A minibinder against a pyridoxamine 5'-phosphate oxidase family protein

The site on this pyridoxamine 5'-phosphate oxidase family protein poses a problem of mixed chemistry. Acidic and basic side chains, many on loops, lie alongside aromatic and aliphatic ones, so a binder has to cover nonpolar surface while accommodating charges of both signs. Every structure and binding outcome here is computed, and none has been measured.

Target sequence: MDDPVASVRRALERNRYMVLGTTEPDGTARLSPVFFTHTDARTFYWVSSPDAQHSRNLTARPKVSLVIFDGDKPPVEDKDAVYISATAEQVPDEELEATCPTAFTDSERRGARAFTPHELTGDADLRLYRATAQTHEIHLRGKDPANKKNVDTRLRVDLP

Starting binder, 64 residues: MSDEDLAEVEAAKEIIKGMSRPELNALAKELKARLKAIPDEGSAEYQKLEGQREAAQTQLILQP

A model of the two together, with the target as the first chain:
């Protein structure tokens, strides 16, 4: 196993979508792929309709899970995956002027567009969301010499 | 939805891919208003319009 922090950073750089895990009113998990950006793997951003079910879910129950992983690699290759516990919210309208430049710094390089604050408030159809990460974990394979459990597990990663 | 309904949604998705940002914003607003006017969210009509609104939203997010 190489550097766990590097594994987190590779997974985030190589992938354009994350899976956002939210909780339905009845406790069922809902998994929603969203295009994302992030700052230092600590704050994650995406644009969604506030009418989308995952948006309604996180508004009521803000604890969410995020997974980012190398989904296009052959199964036999080593793949990076990051599992994140986080708290999510719609970015308040009054924070949009300060937040949009940060949230969209890399959007065009990653294959999407930057939004202005005007496009994310009022009668606009879309809003900006953010998740603040509490924990990061990576996949640790059962055969990895560092894995004393001999089954696939996760390794907590403390980011600098 | 019927096979014809699914084909209609797919044809609309192709048209949506060619739209400008002002056109996409106008379409999304119109579809939101139309969806509010349909009380049965399980109906084929609601599902077709919802699929088109989702496509317009996706295009707005990902359009280079």
């Amino acid at each position: 196993m190489d550097d766990p922090v590097a594994s987190v950073r590779r997974a985030l750089e190589r992938n354009r979508y994350m899976v956002l895990g939210t909780t339905e009113p009845d406790g069922t998990a809902r998994l929603s792929p969203v295009f994302f950006t992030h700052t230092d793997a600590r704050t994650f951003y995406w644009v969604s309709s506030p009418d989308a079910q995952h948006s309604r879910n996180l508004t009521a129950r803000p604890k969410v899970s995020l997974v980012i992983f190398d989904g296009d690699k052959p199964p036999v290759e080593d793949k990076d995956a990051v599992y994140i516990s986080a708290t999510a919210e719609q970015v308040p309208d009054e924070e949009l002027e300060a937040t949009c430049p940060t949230a969209f710094t890399d959007s065009e390089r990653r294959g999407a567009r930057a939004f202005t604050p005007h496009e994310l408030t009022g009668d606009a159809d879309l809003r900006l969301y953010r998740a603040t990460a509490q924990t990061h974990e990576i996949h640790l394979r059962g055969k990895d010499p560092a894995n004393k459990k001999n089954v696939d597990t996760r390794l907590r990663v403390d980011l600098p | 939805m019927s096979d014809e309904d699914l084909a209609e949604v797919e044809a609309a998705k192709e048209i949506i891919k060619g739209m400008s940002r002002p056109e996409l914003n106008a379409l999304a607003k119109e579809l939101k208003a139309r969806l509010k006017a349909i009380p049965d969210e399980g109906s084929a009509e609601y599902q077709k319009l919802e699929g088109q609104r989702e496509a317009a939203q996706t295009q707005l997010i990902l359009q280079p």

The binder faces the target with its second and third helices and its C-terminal tail. Each variant is built on, and compared with, the baseline, meaning the best design up to that point.

Variant 1. The substitution is Arg21 to Leu, in the binder's second helix. Arg21 forms a salt bridge with target Glu119 but also lies against the like-charged target Arg113. After this substitution, the binder is predicted to gain affinity over the baseline. Leu21 still packs on Arg113, and the backbone of binder Leu60 now hydrogen bonds to that arginine. Relief of charge repulsion probably outweighs the lost salt bridge. This variant becomes the baseline.

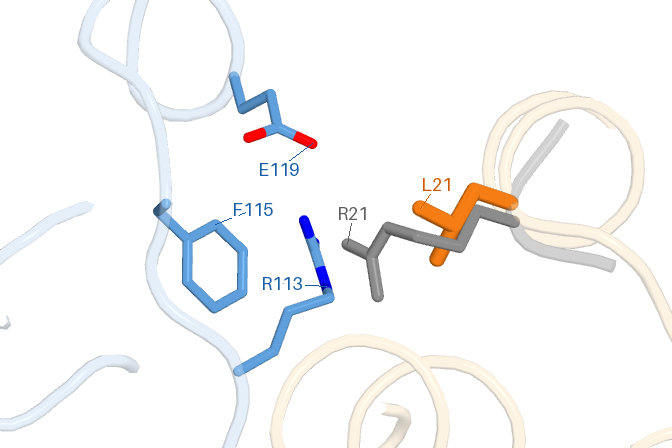
Arg21 to Leu beside target Arg113, Phe115 and Glu119, with the old side chain gray, the new one orange and target residues blue. These views use one predicted model apiece and draw its polar contacts as dashes; some don't hold up in repeat predictions, and the text doesn't count them.

Variant 2. Gln57 to His, in the third helix, is paired with Pro64 to Arg at the C-terminus. Gln57 hydrogen bonds to target Asp125 and touches target Leu126, while Pro64 has no lasting contact. Evaluated for its predicted effect on binding, the pair is strongly favorable. His57 keeps both interactions and also packs on Asp125. Arg64 finds no stable partner, but binder Gln63 settles on target Glu108, Gly111 and Ala112, with a backbone hydrogen bond to Gly111, as binder Leu62 leaves target Phe35. The ring may fit better, or removing proline may free the tail; the effects cannot be separated. Both substitutions are carried forward.

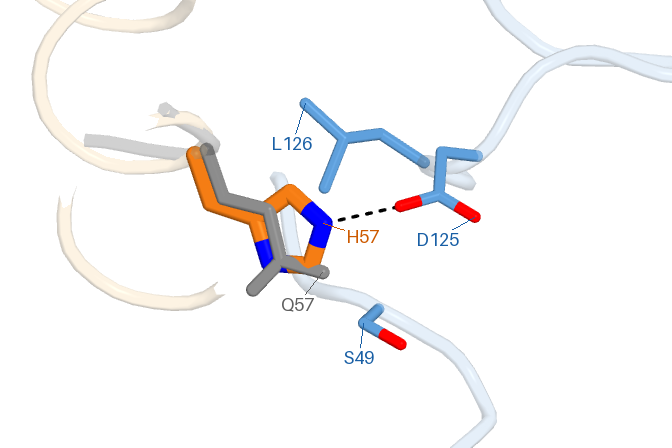
Gln57 to His, with target Ser49, Asp125 and Leu126.

Variant 3. This combines Ala28 to Ser, Lys29 to Leu and Leu60 to Phe. In the second helix, Ala28 rests on target Asp125 and Lys29 forms a salt bridge with target Asp123. In the third, Leu60 packs on target Leu126 and bonds through its backbone to target Arg113. With these substitutions, predicted binding weakens sharply. No reliable binding pose emerges, so new contacts cannot be assigned. Lost charge pairing and crowding are both plausible causes.

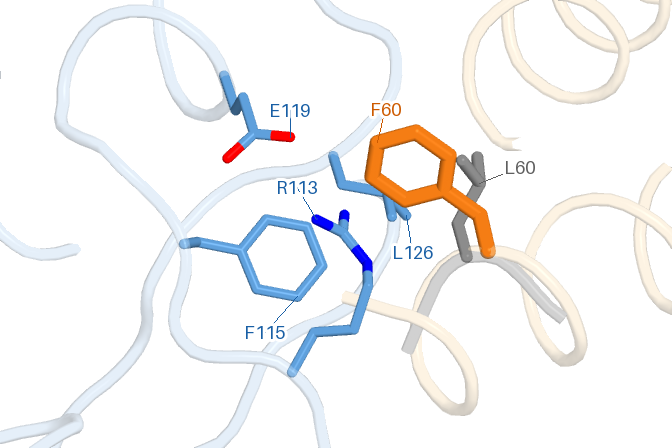
Leu60 to Phe, overlaid on the baseline pose, with target Arg113, Phe115, Glu119 and Leu126.

Variant 4. Ala28 to Asn is made alone, where the alanine methyl meets target Asp125. The binder with Asn28 is predicted to underperform the baseline by a wide margin. Its placement on the target is uncertain. Because this substitution is isolated, it suggests that the helix approaches Asp125 too closely for a larger side chain, even one able to donate hydrogen bonds.

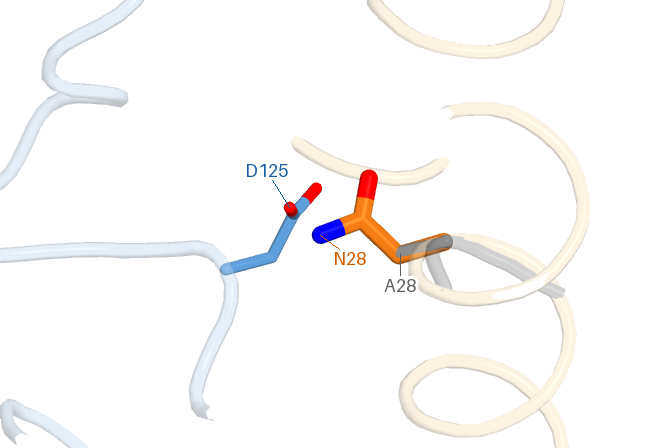
Ala28 to Asn, overlaid on the baseline pose, with target Asp125.

Variant 5. The substitutions are Pro39 to Lys, Glu45 to Arg and His57 to Gln. Loop residue Pro39 and third-helix Glu45 have no persistent target contact, whereas His57 engages target Asp125 and Leu126. When binding is modelled, the result is a large loss relative to the baseline. No dependable pose is found. Losing histidine may contribute, but earlier designs docked with Gln57, so altered loop shape or added positive charge may also matter.

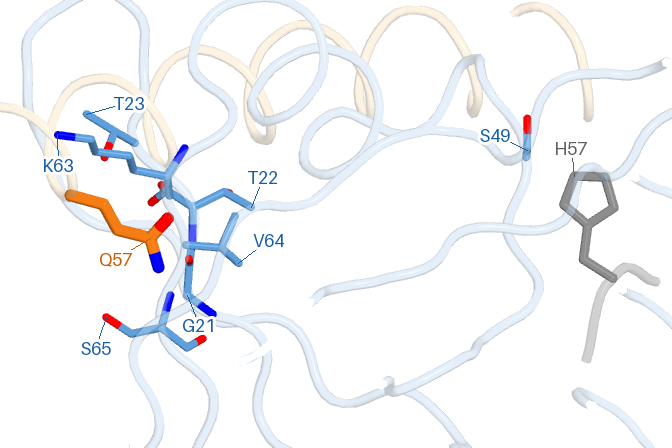
His57 to Gln, overlaid on the baseline pose, with target Gly21, Thr22, Thr23, Ser49, Lys63, Val64 and Ser65.

Variant 6. The tail receives Leu62 to Phe and Gln63 to Lys. Leu62 only grazes target Tyr17 and Gly111 through Arg113, while Gln63 lies on target Glu108, Gly111 and Ala112. As far as predicted binding goes, the pair is neutral. Phe62 packs on target Phe35 and Ala112, but Lys63 merely brushes Arg113. The tail appears to trade one foothold for another, and the baseline stays.

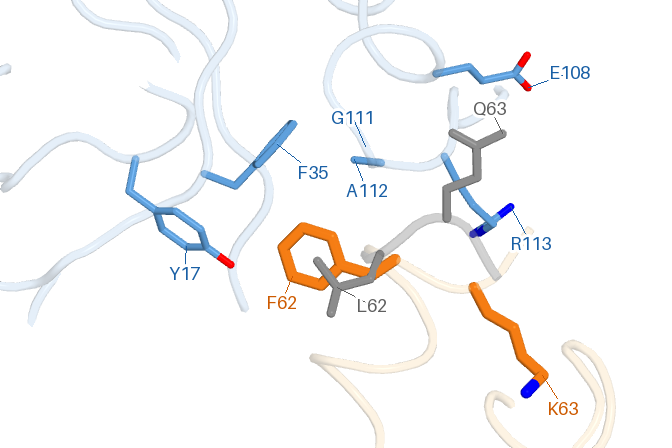
Leu62 to Phe and Gln63 to Lys, with target Tyr17, Phe35, Glu108, Gly111, Ala112 and Arg113.

Variant 7. Glu4 to Ala, in the first helix, accompanies Glu30 to Asp, in the second. Neither glutamate has a regular target partner. After these substitutions, the binder is expected to show about the same affinity as the baseline. The replacements also stay clear of the target, which probably explains the indifference. Neither is kept.

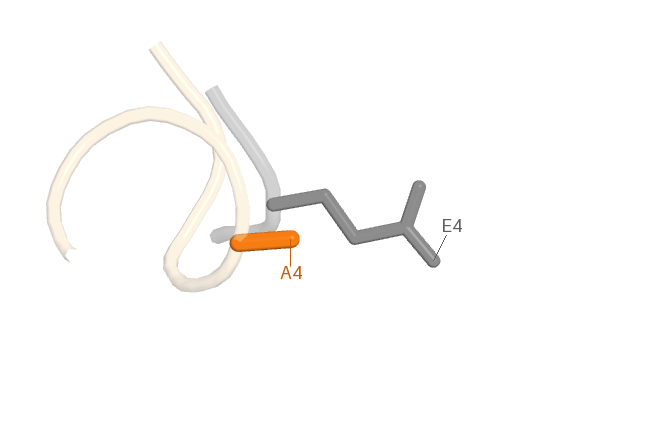
Glu4 to Ala, with no target residue near enough to draw.

Variant 8. Ala37 to Glu changes a second-helix position with no sustained target contact. Its effect on binding is evaluated, and the computed call is neutral. Glu37 remains outside the interface, where an extra charge seems to be tolerated. The baseline is unchanged.

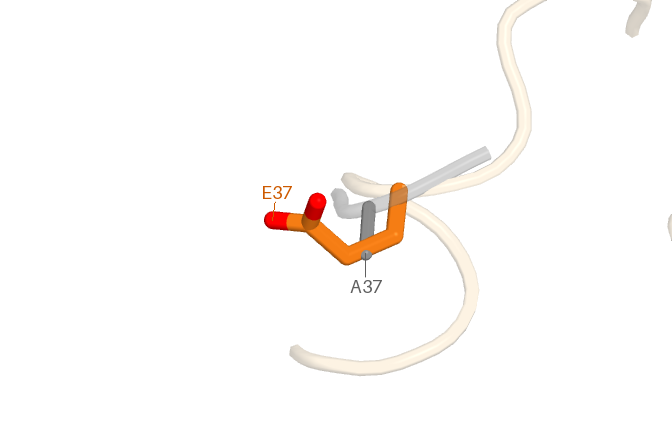
Ala37 to Glu, with no target residue in drawing range.

Variant 9. Leu21 to Glu replaces the leucine that lies on target Arg113. With this substitution, predicted binding weakens. Glu21 keeps the packing and forms a salt bridge with Arg113, but it sits near the like-charged target Glu119. This mirrors the original Arg21: either charge attracts one neighbor and repels the other, which is probably why leucine does better than both.

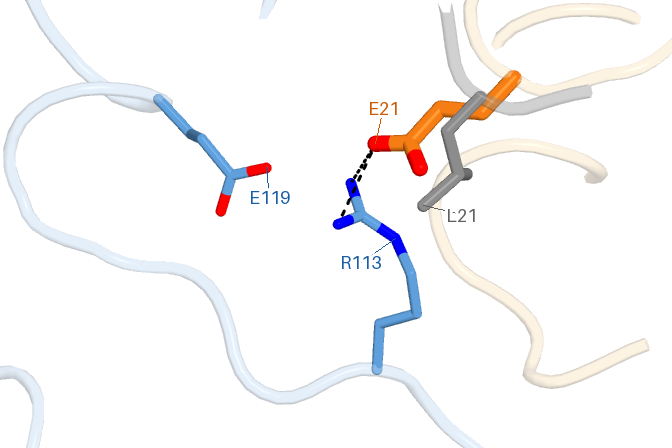
Leu21 to Glu, with target Arg113 and Glu119.

Variant 10. This combines Leu35 to Gln, Gln59 to Thr and Gln63 to Lys. The helical residues Leu35 and Gln59 make no consistent target contact, while Gln63 holds the tail on target Glu108, Gly111 and Ala112. The binder with these substitutions is predicted to outbind the baseline. Lys63 preserves those contacts and adds a hydrogen bond to the Glu108 backbone, and binder Leu62 returns to target Phe35. Gln35 and Thr59 stay off the target. A better-seated tail is the likely reason, but the same lysine sat differently beside Phe62, so it cannot take sole credit. All three enter the baseline.

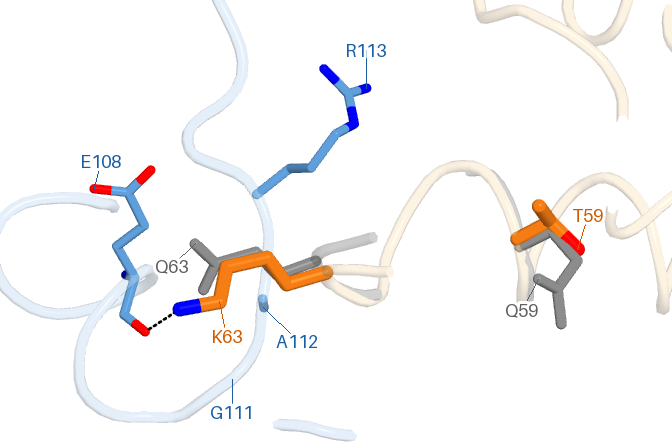
Gln63 to Lys and Gln59 to Thr, with target Glu108, Gly111, Ala112 and Arg113.

Variant 11. The second helix receives Leu21 to Ile and Lys32 to Tyr. Leu21 packs on target Arg113, and Lys32 skims target Asp51 and Asp125. Binding is modelled for this variant, and the result is a large loss against the baseline. The new residues make much the same contacts as the old. Elsewhere, binder Lys63 loses target Glu108 and binder Arg53 stops packing on Asp51, though binder Arg64 reaches target Gly111. Branching at position 21 or the loss of positive charge near the aspartates could be responsible, but the local contacts do not say which.

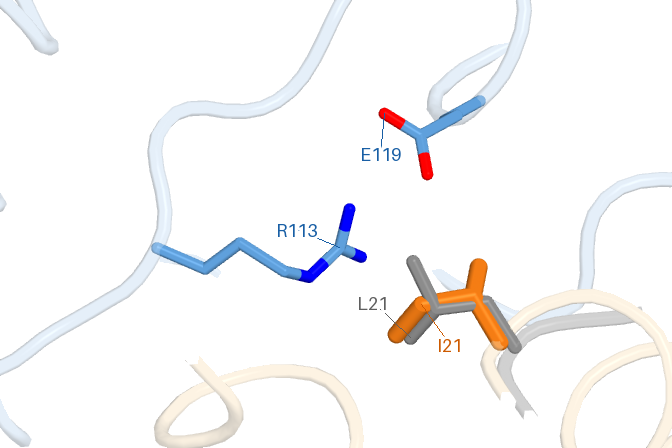
Leu21 to Ile, with target Arg113 and Glu119.

Variant 12. The substitutions are Ala28 to Leu, Glu41 to Ala and Leu62 to Lys. Ala28 touches target Asp125, Leu62 touches target Phe35, and loop residue Glu41 forms a salt bridge with target Arg56 in the current baseline. For predicted binding, the set is strongly detrimental. Leu28 still meets Asp125, but Ala41 loses the bridge and Lys62 leaves Phe35. The whole binder shifts, and its Arg53, His57 and Ile61 each give up packing. This fits a shortage of room at position 28, although the other substitutions also remove contacts.

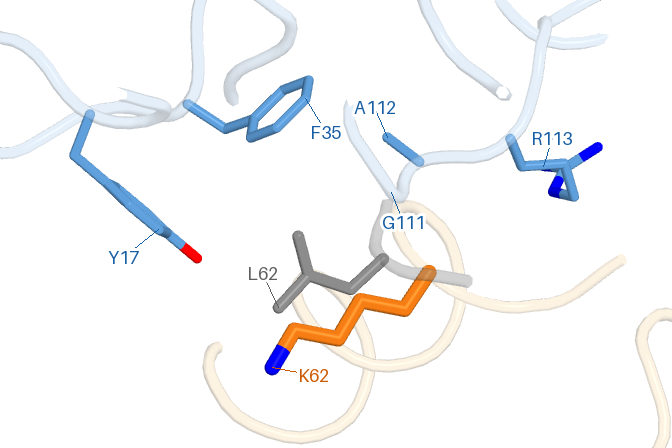
Leu62 to Lys, with target Tyr17, Phe35, Gly111, Ala112 and Arg113.

Variant 13. Glu41 to Met, Arg53 to Gln and Lys63 to Tyr are made together. Glu41 pairs with target Arg56, third-helix Arg53 forms salt bridges with target Asp51 and Asp125, and Lys63 lies on target Glu108, Gly111 and Ala112. After these substitutions, the binder is predicted to show far less affinity than the baseline. Met41 and Gln53 hold no target contact, and Tyr63 moves onto target Arg113. Losing the charge pairs and the tail's seat together probably accounts for the drop.

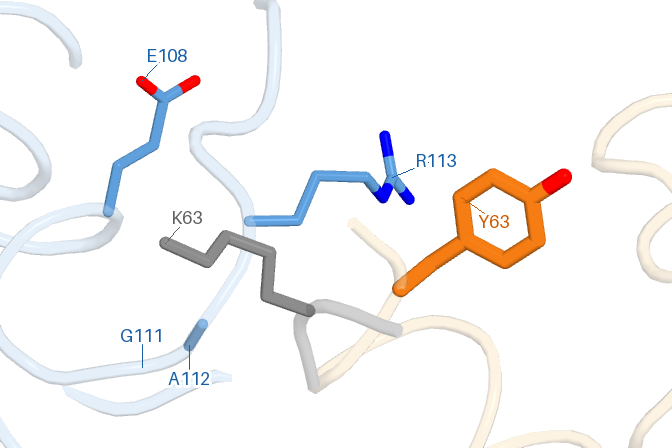
Lys63 to Tyr, with target Glu108, Gly111, Ala112 and Arg113.

Variant 14. This combines Lys32 to Pro, Glu41 to Gln and Arg53 to Val. Lys32 lightly touches target Asp51 and Asp125, Arg53 bridges them, and Glu41 pairs with target Arg56. On evaluation, the predicted effect on binding is strongly unfavorable. Gln41 and Val53 lose their partners, Pro32 just grazes Asp125, and binder Ala28 and His57 no longer pack on it. A new salt bridge from binder Lys36 to Asp51 apparently cannot compensate. Proline may also distort the second helix.

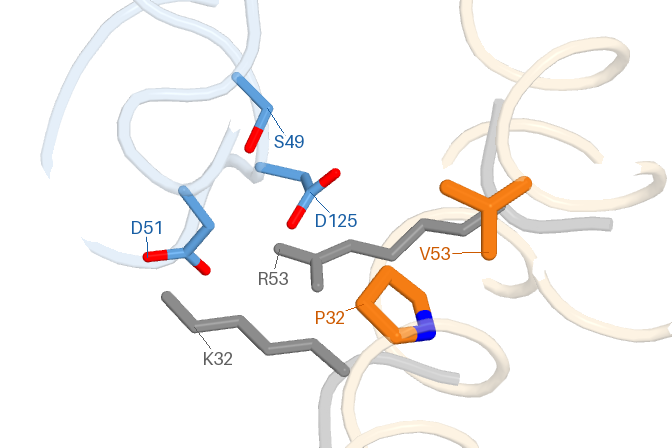
Arg53 to Val and Lys32 to Pro, with target Ser49, Asp51 and Asp125.

Variant 15. The third helix receives His57 to Asp and Ile61 to Phe. His57 hydrogen bonds to target Asp125. Ile61 packs on target Val47 and Phe115 and shares a backbone hydrogen bond with target Arg113. With this pair, predicted binding weakens greatly. The complex has no trustworthy pose. Asp57 would put a negative charge beside Asp125, and Phe61 may be too bulky for its space; either could be enough.

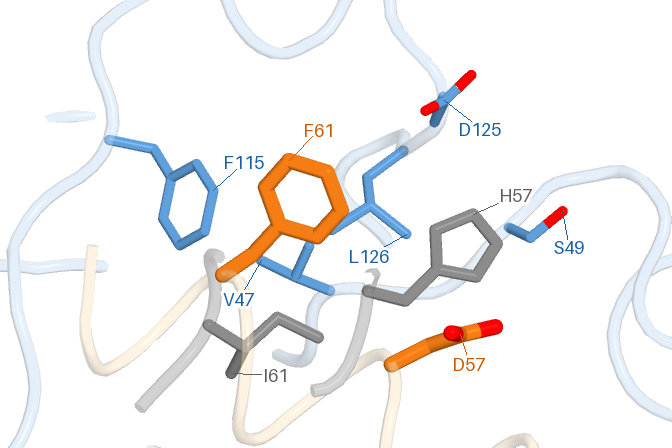
Ile61 to Phe and His57 to Asp, with target Val47, Ser49, Phe115, Asp125 and Leu126.

Variant 16. The substitutions are Glu41 to Ala, Ile61 to Val and Lys63 to Val. The old residues engage, respectively, target Arg56, target Val47 and Phe115, and target Glu108, Gly111 and Ala112. The resulting binder is predicted to underperform the baseline. Both valines keep the packing and backbone hydrogen bonds, and binder Lys36 pairs with target Asp51. However, the Arg56 salt bridge and the hydrogen bond to Glu108 disappear. The retained contacts may explain why the loss is not larger.

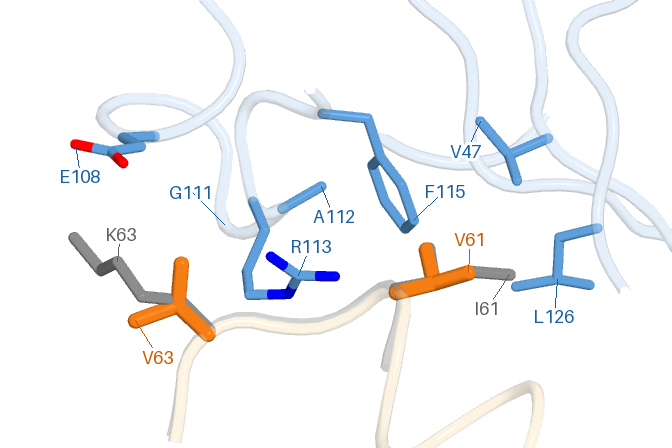
Lys63 to Val and Ile61 to Val, with target Val47, Glu108, Gly111, Ala112, Arg113, Phe115 and Leu126.

Variant 17. Ile61 to Ala is made alone, at the residue that covers target Val47 and Phe115. Modelled binding for this variant shows a large loss relative to the baseline. Ala61 still touches Phe115 and bonds to the target Arg113 backbone, but it no longer reaches Val47. Binder Leu62 also loses target Phe35, and binder Lys63 loses its backbone bond to target Gly111. The isoleucine therefore seems both to fill a nonpolar space and to position the tail.

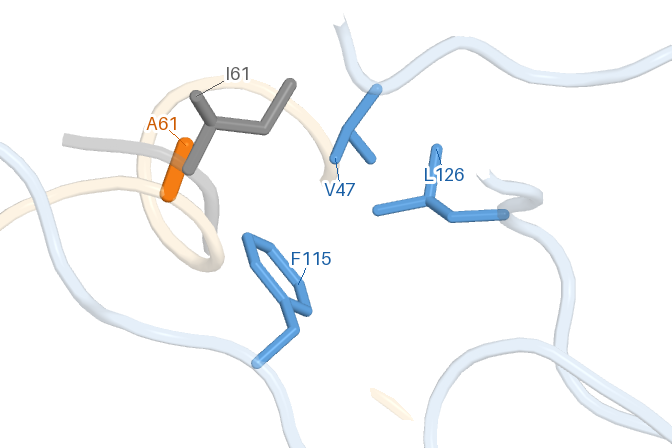
Ile61 to Ala, with target Val47, Phe115 and Leu126.

The best design is variant 10, which carries Arg21 to Leu, Leu35 to Gln, Gln57 to His, Gln59 to Thr, Gln63 to Lys and Pro64 to Arg. It is predicted to bind far better than the starting binder, and its interface is modelled with confidence.

Final sequence: MSDEDLAEVEAAKEIIKGMSLPELNALAKELKARQKAIPDEGSAEYQKLEGQREAAHTTLILKR

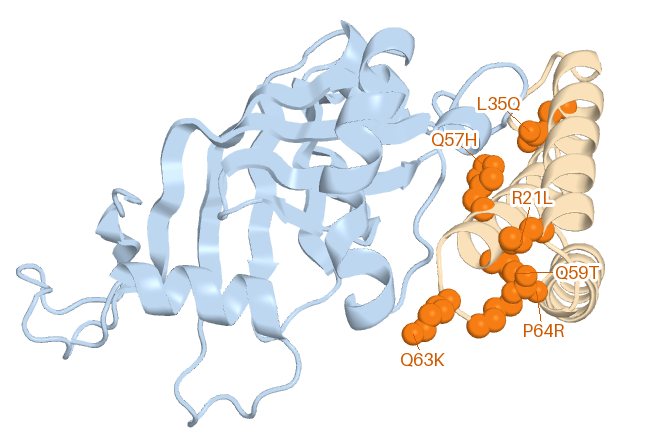
The final complex, with the target pale blue, the binder pale orange and side chains that differ from the start as orange spheres.

The predictions favor a binder that anchors the end of its third helix with aliphatic side chains: Ile61 on target Val47 and Phe115, with Leu60 on target Leu126. The tail then continues along the target, with Leu62 on Phe35 and Lys63 against Glu108, Gly111 and Ala112, supported by backbone hydrogen bonds. At binder position 21, near target Arg113 and Glu119, they favor neutral leucine over either charge. At position 28, against target Asp125, they favor alanine.

Around the target's aspartates, the preferred binder residues are cations and hydrogen bond donors: Lys29 for Asp123, Arg53 for Asp51 and Asp125, and His57 for Asp125. Binder Glu41 complements target Arg56. These four were only changed in combination, so their individual worth is less certain. The predictions argue most directly against a larger residue at binder position 28, a charge at 21 and truncation to alanine at 61, and they suggest caution over an acid at 57 or the removal of several salt-bridging residues at once.